The target is large ribosomal subunit protein uL18, from bacteria.

Target sequence: MALTKEERRLRIKRRIRKIVSGTAERPRLSVFRSNAQISVQLIDDEAGKTLLSVSSLSKEIAEKKGTKTEQAALVGAAVAEKAKAAGIEVVVFDRNGYLYHGRVKALADAARNGGLNF

Starting minibinder sequence: SEAAMAKRFFEIMAELKSGKLPRIEYFTSVLDAMDIVEELNRRLKEGKAKDPKHAKMILEDFDNFLDPVEEVLDQ

Structure prediction before any mutation:
Amino acid sequence: MALTKEERRLRIKRRIRKIVSGTAERPRLSVFRSNAQISVQLIDDEAGKTLLSVSSLSKEIAEKKGTKTEQAALVGAAVAEKAKAAGIEVVVFDRNGYLYHGRVKALADAARNGGLNF
Amino acid sequence: SEAAMAKRFFEIMAELKSGKLPRIEYFTSVLDAMDIVEELNRRLKEGKAKDPKHAKMILEDFDNFLDPVEEVLDQ
Repeated sequence: MALTKEERRLRIKRRIRKIVSGTAERPRLSVFRSNAQISVQLIDDEAGKTLLSVSSLSKEIAEKKGTKTEQAALVGAAVAEKAKAAGIEVVVFDRNGYLYHGRVKALADAARNGGLNF
Repeated sequence: SEAAMAKRFFEIMAELKSGKLPRIEYFTSVLDAMDIVEELNRRLKEGKAKDPKHAKMILEDFDNFLDPVEEVLDQ
């Protein structure tokens, strides 16, 4: 029986998920963006838990009052700092469906500059 | 919105076809495109697609890209 188009998509999706899933050693850096705020989580998908998170709502970032792009860079820098403190050097970057430009790009660039490999 | 998903889908596909994405970002971008395809397929099945002809075209365009995706996976 030939695979349906949906079955083929699912089979390929499973292969990809195995490559890009977060682990404790290489967590998934997942980005969430609203109109006003941006945040990230480092996720261990195998354990089903968030290892750490950073939000532009944090006092330290919110007090600086920069543009949304500047705040995104601060979030990226902060997650890199927290990740390093936790012994995490390599991550899987998950744009969570957002395009790689603007605030998402600023966050990613700052995280890389802060020492995260992805 | 259905129109926003379509725009995002074609932007993702342009990135994928550019050959410039690192391996991990290539695969996460394929997953992003798959999420759109899955939602559009769901709307088509439920009769809720606002532009069914365009949604079907998107599904076909994505399915035609699956051979290249498998080639990258096999590396």

All structures and outcomes here are model predictions, and none has been measured in an experiment.

## Round 1: p.Glu11Gln

The predicted affinity of the p.Glu11Gln variant comes out even with the starting binder, which remains our working design. The binder's Glu11 rests against target Leu99, while glutamine finds no steady partner, so that contact seems dispensable.

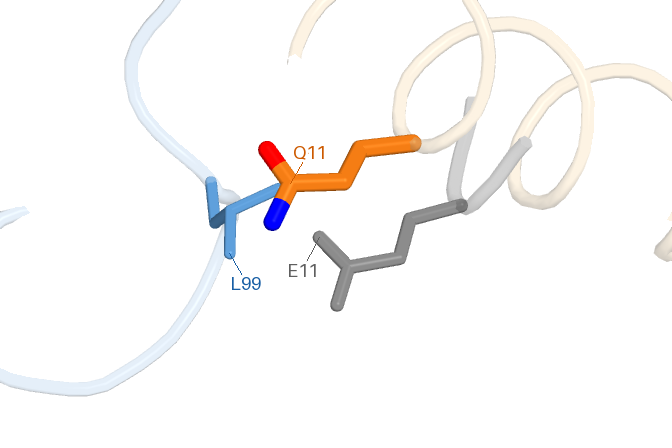
Binder mutation p.Glu11Gln near target Leu99, with the old side chain gray, the new one orange and the target blue. These views use one predicted model apiece and draw its polar contacts as dashes; the text goes by what most predictions agree on, which may be fewer bonds.

## Round 2: p.Phe27Leu

There is reason to expect that p.Phe27Leu makes binding neither stronger nor weaker, and it is set aside. Both side chains lie against target Ile16 and Ile19, suggesting that this hydrophobic patch needs no aromatic ring.

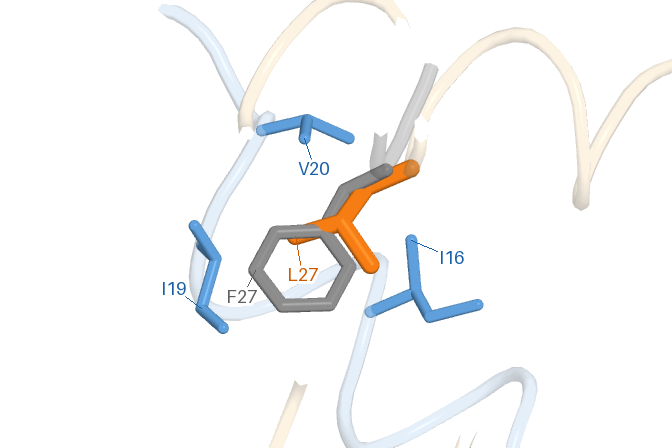
p.Phe27Leu beside target Ile16, Ile19 and Val20.

## Round 3: p.Asn41Asp

If the binder takes on p.Asn41Asp, its engagement is predicted to be preserved. A hydrogen bond to target Glu6 gives way to a salt bridge with target Arg9, perhaps offset by repulsion from Glu6. The working design keeps Asn41.

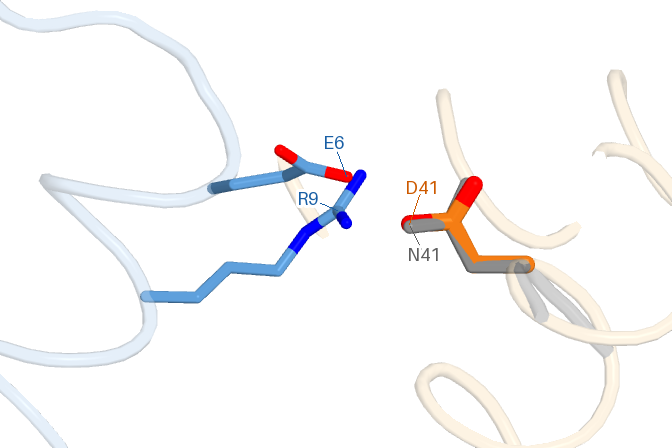
p.Asn41Asp beside target Glu6 and Arg9.

## Round 4: p.Phe27Leu and p.Asp74Asn

Set against the working design, p.Phe27Leu with p.Asp74Asn comes out even in computed affinity. Leucine again covers target Ile16 and Ile19, while asparagine replaces a salt bridge to target Arg15 with a hydrogen bond. Neither mutation is kept.

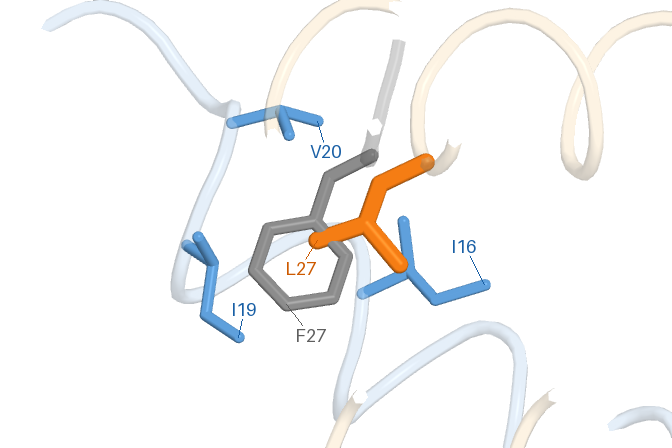
p.Phe27Leu with target Ile16, Ile19 and Val20.

## Round 5: p.Leu66Val and p.Asp74Leu

Together, p.Leu66Val and p.Asp74Leu are expected to leave binding about as strong, and neither is adopted. Valine still reaches target Arg8 and Ile12, but the binder's Leu74 gives up the bridge to target Arg15. Extra packing around target Ile12 may compensate.

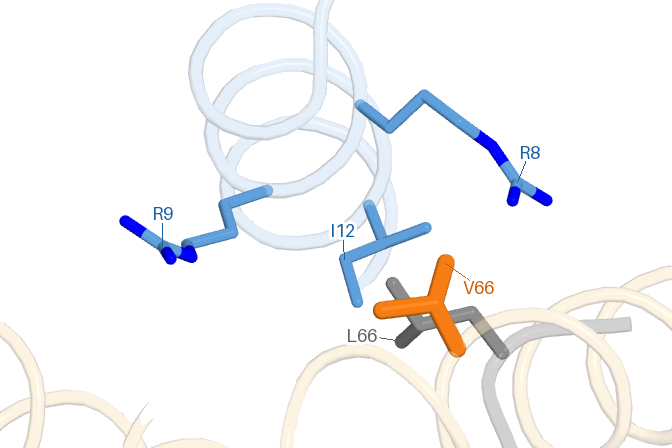
p.Leu66Val beside target Arg8, Arg9 and Ile12.

## Round 6: p.Arg8Ser

With p.Arg8Ser, modelled engagement is preserved. The binder's Arg8 hydrogen-bonds to the backbone of target Gly97 and leans on target Leu99. Serine does neither, so the contacts don't explain the tie. The working design is unchanged.

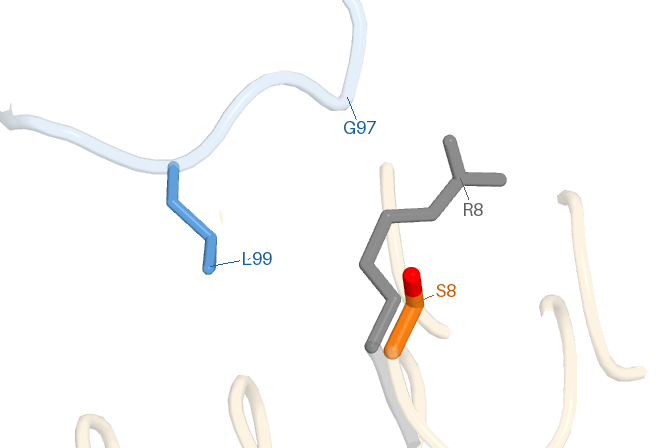
p.Arg8Ser near target Gly97 and Leu99.

## Round 7: p.Asn41Glu and p.Asp63Gln

The predicted affinity of the p.Asn41Glu and p.Asp63Gln variant comes out level, and the pair is dropped. The salt bridge to target Arg9 effectively moves from binder position 63 to 41, although the new glutamate sits near the like-charged target Glu6. Glutamine hydrogen-bonds to Arg9 and still touches target Lys5.

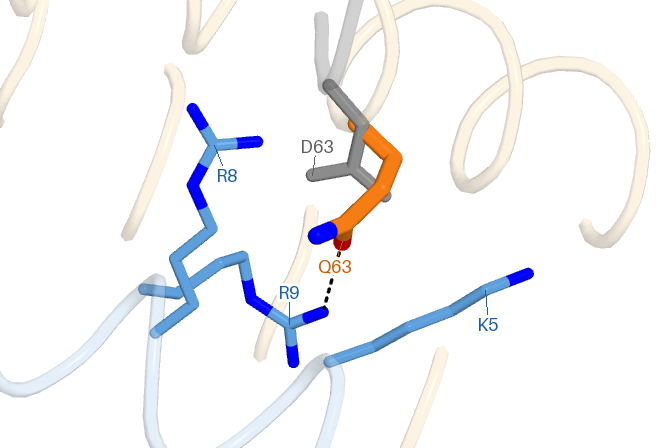
p.Asp63Gln beside target Lys5, Arg8 and Arg9.

## Round 8: p.Leu31Lys

There is reason to expect that p.Leu31Lys makes binding stronger, and it joins the working design. Leucine, on the binder's second helix, nestles against target Lys13, Ile16 and Arg17, whereas lysine only grazes Ile16.

Those local losses don't explain a gain. Elsewhere, binder Glu25 settles against target Phe93 and binder Asp32 loses its bridge to target Arg95, so the helix may be sitting in a different, more favorable way.

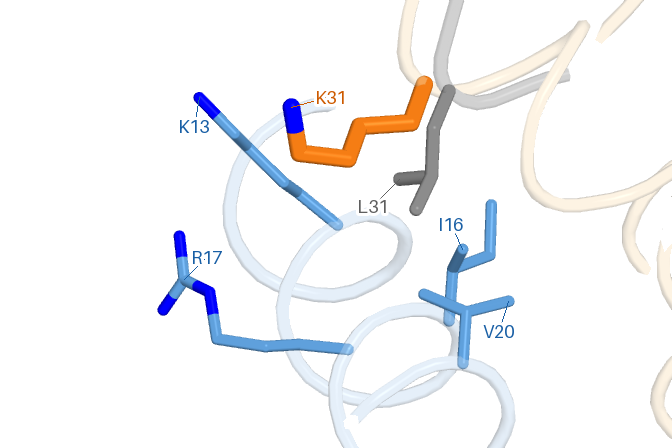
p.Leu31Lys with target Lys13, Ile16, Arg17 and Val20.

## Round 9: p.Glu15Ala

If the binder takes on p.Glu15Ala, its engagement is predicted to be impaired, so Glu15 stays. This first-helix glutamate forms a salt bridge with target Arg95 and touches target Leu99. Short, uncharged alanine holds neither, which probably loosens the grip on that target loop.

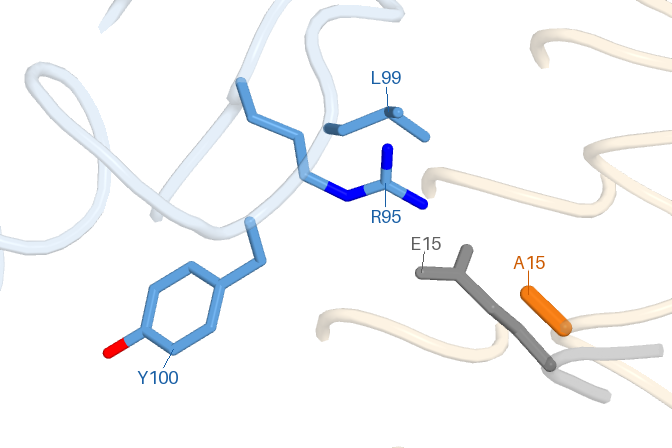
p.Glu15Ala near target Arg95, Leu99 and Tyr100.

## Round 10: p.Glu15Arg

The computed affinity of the p.Glu15Arg variant falls behind the working design, and it is discarded. A positive charge now faces target Arg95, and the binder's Ser29 and Asp32 lose their hydrogen bonds to the loop. As with alanine, the missing salt bridge is a likely cause.

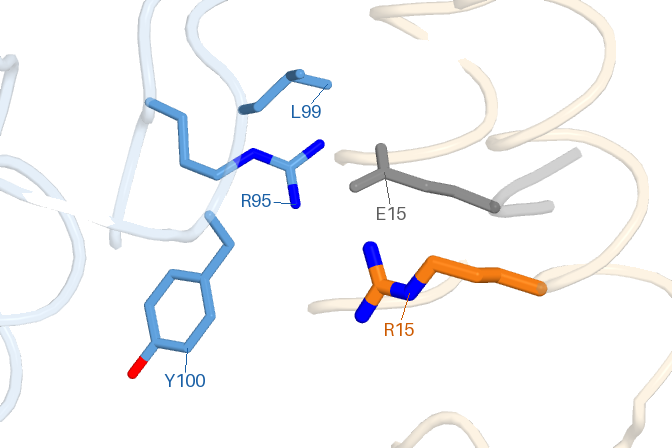
p.Glu15Arg near target Arg95, Leu99 and Tyr100.

## Round 11: p.Asp35Gly

We can expect p.Asp35Gly to make binding neither stronger nor weaker, and it is not kept. Glycine gives up a salt bridge to target Lys13, perhaps tolerably because binder Glu38 also contacts that lysine.

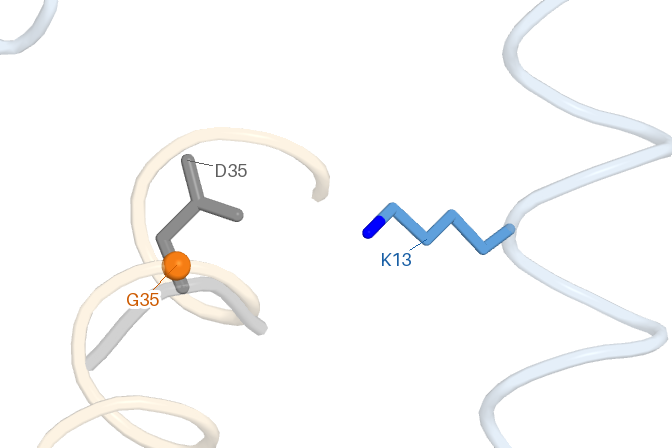
p.Asp35Gly beside target Lys13.

## Round 12: p.Asp74Glu

With p.Asp74Glu, predicted engagement holds steady, and aspartate stays. The longer acid keeps the salt bridge to target Arg15, consistent with the tolerance this position shows in rounds 4 and 5.

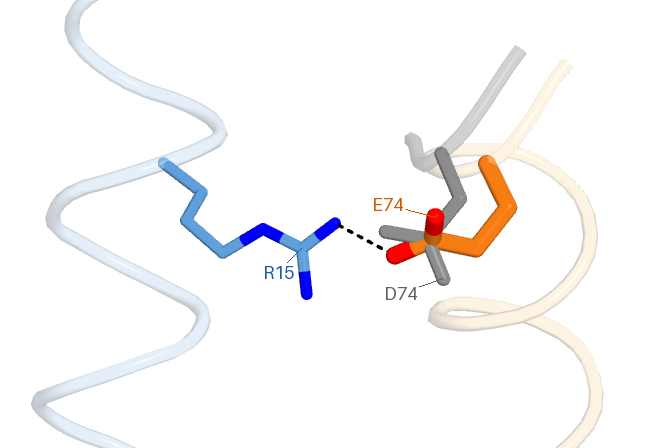
p.Asp74Glu beside target Arg15.

## Round 13: p.Asp32Ser

The modelled affinity of the p.Asp32Ser variant comes out ahead, and the mutation joins p.Leu31Lys in the working design. Serine keeps the hydrogen bond to the backbone of target Gly97 and also tucks against target Asn96.

Binder Ile12 now meets Gly97, and binder Glu25 gains a bridge to target Arg95, though binder Asp35 loses its bridge to target Lys13. A small, neutral side chain may let the loop fit more closely.

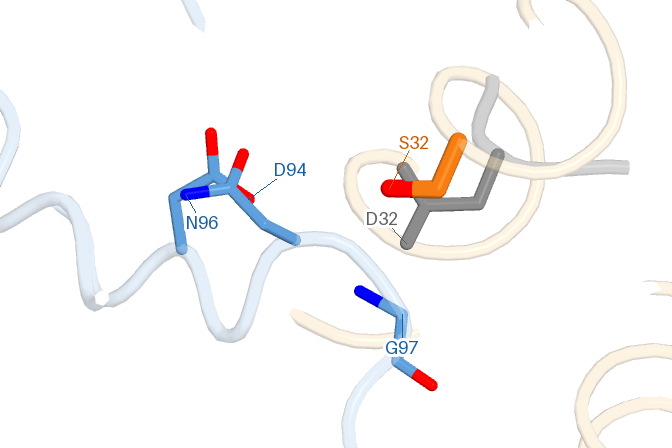
p.Asp32Ser with target Asp94, Asn96 and Gly97.

## Round 14: p.Lys17Arg

There is reason to expect that p.Lys17Arg leaves binding much as it is. Neither side chain makes lasting contact with the target, and the charge is the same. The working design does not change.

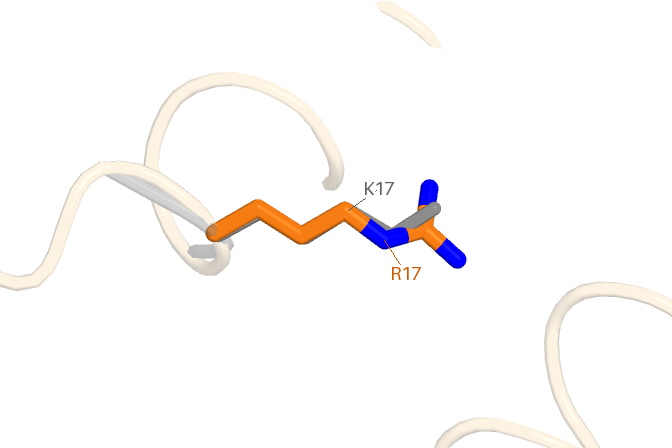
p.Lys17Arg, with no target residue near enough to draw.

## Round 15: p.Ser32Lys

If the binder takes on p.Ser32Lys, its engagement is predicted to suffer, so serine stays. Lysine bridges to target Asp94 and hydrogen-bonds to target Asn96, but loses the backbone bond to target Gly97 and approaches the positive target Arg28. Binder Glu11 and Ile12 also come off the loop, suggesting that a long, charged residue disrupts the fit.

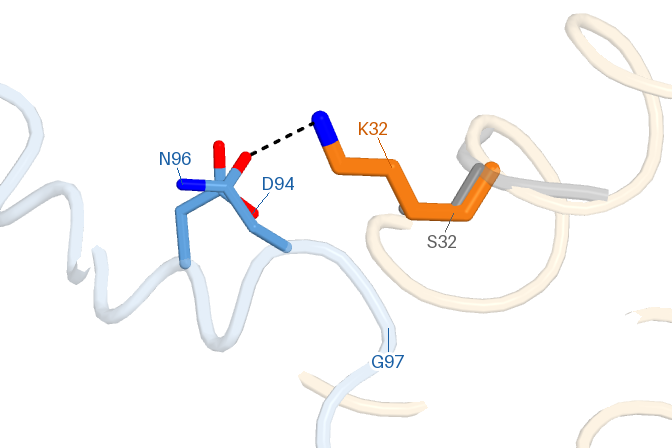
p.Ser32Lys with target Asp94, Asn96 and Gly97.

## Round 16: p.Met34Gln and p.Lys45Tyr

In predicted affinity, p.Met34Gln with p.Lys45Tyr comes out even, and neither is carried forward. Glutamine retains methionine's packing against target Arg9 and Lys13 and adds a hydrogen bond to the Arg9 backbone. Tyrosine forfeits a salt bridge to target Glu6. The effects may cancel, or both may be small.

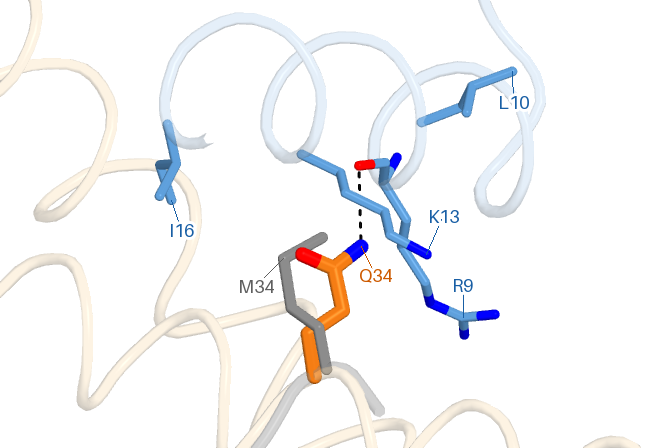
p.Met34Gln beside target Arg9, Leu10, Lys13 and Ile16.

## Round 17: p.Arg8Gln and p.Lys17Arg

Together, p.Arg8Gln and p.Lys17Arg are expected to make binding stronger, and both are kept. In the working design, binder Arg8 hydrogen-bonds to the backbone of target Asn96 and rests on target Tyr98. Glutamine gives up that packing but bonds to the backbone at both Asn96 and Gly97, a role suited to an amide that can donate and accept hydrogen bonds.

Binder Arg17 has no steady contact and makes no clear difference alone in round 14, so glutamine is the probable source of the gain.

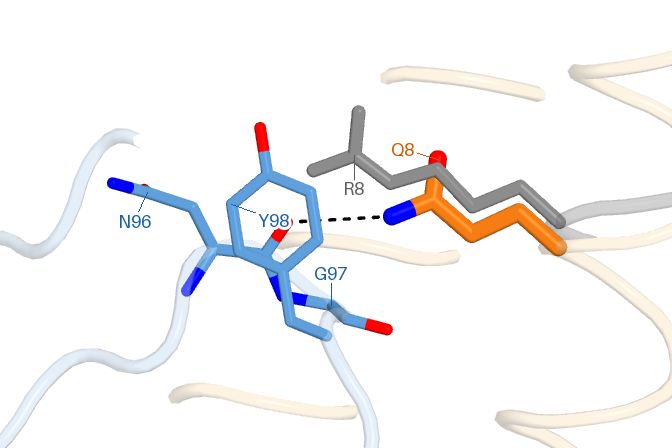
p.Arg8Gln with target Asn96, Gly97 and Tyr98.

## What uL18 wants from a binder

The best design carries p.Arg8Gln, p.Lys17Arg, p.Leu31Lys and p.Asp32Ser. It is predicted to bind far better than the starting binder, and its interface is modelled with confidence.

Final sequence: SEAAMAKQFFEIMAELRSGKLPRIEYFTSVKSAMDIVEELNRRLKEGKAKDPKHAKMILEDFDNFLDPVEEVLDQ

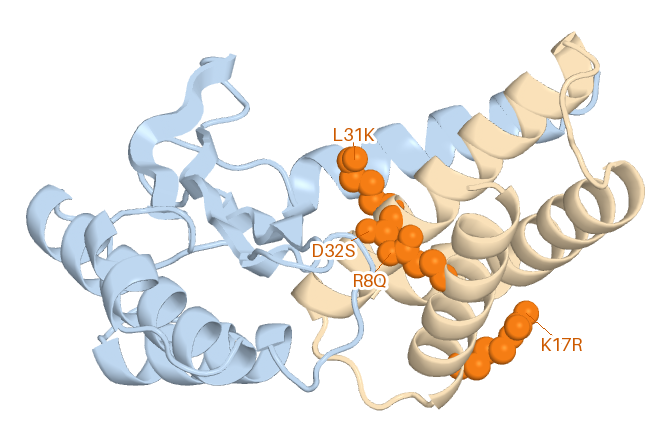
The final complex, with the target pale blue, the binder pale orange and the mutated side chains as orange spheres.

The predictions favor a close polar fit to the target loop from Arg95 to Leu99. On the binder, that means glutamate at 15 to pair with Arg95, and glutamine at 8 and a small, neutral serine at 32 to hydrogen-bond to the loop's backbone. Binder Glu25 and Ser29 also engage Arg95, though neither is varied here. Lysine is preferred to leucine at 31, for reasons the contacts leave unclear.

Along the target's helical face, hydrophobic binder residues at 27, 30, 34, 66 and 73 cover target Ile12, Ile16 and Ile19, while acids at 38, 63, 67, 70 and 74 meet its lysines and arginines. The substitutions tried among these positions change predicted binding little. The changes to avoid lie at the loop: removing or reversing the negative charge at binder position 15, or placing a charged side chain at 32.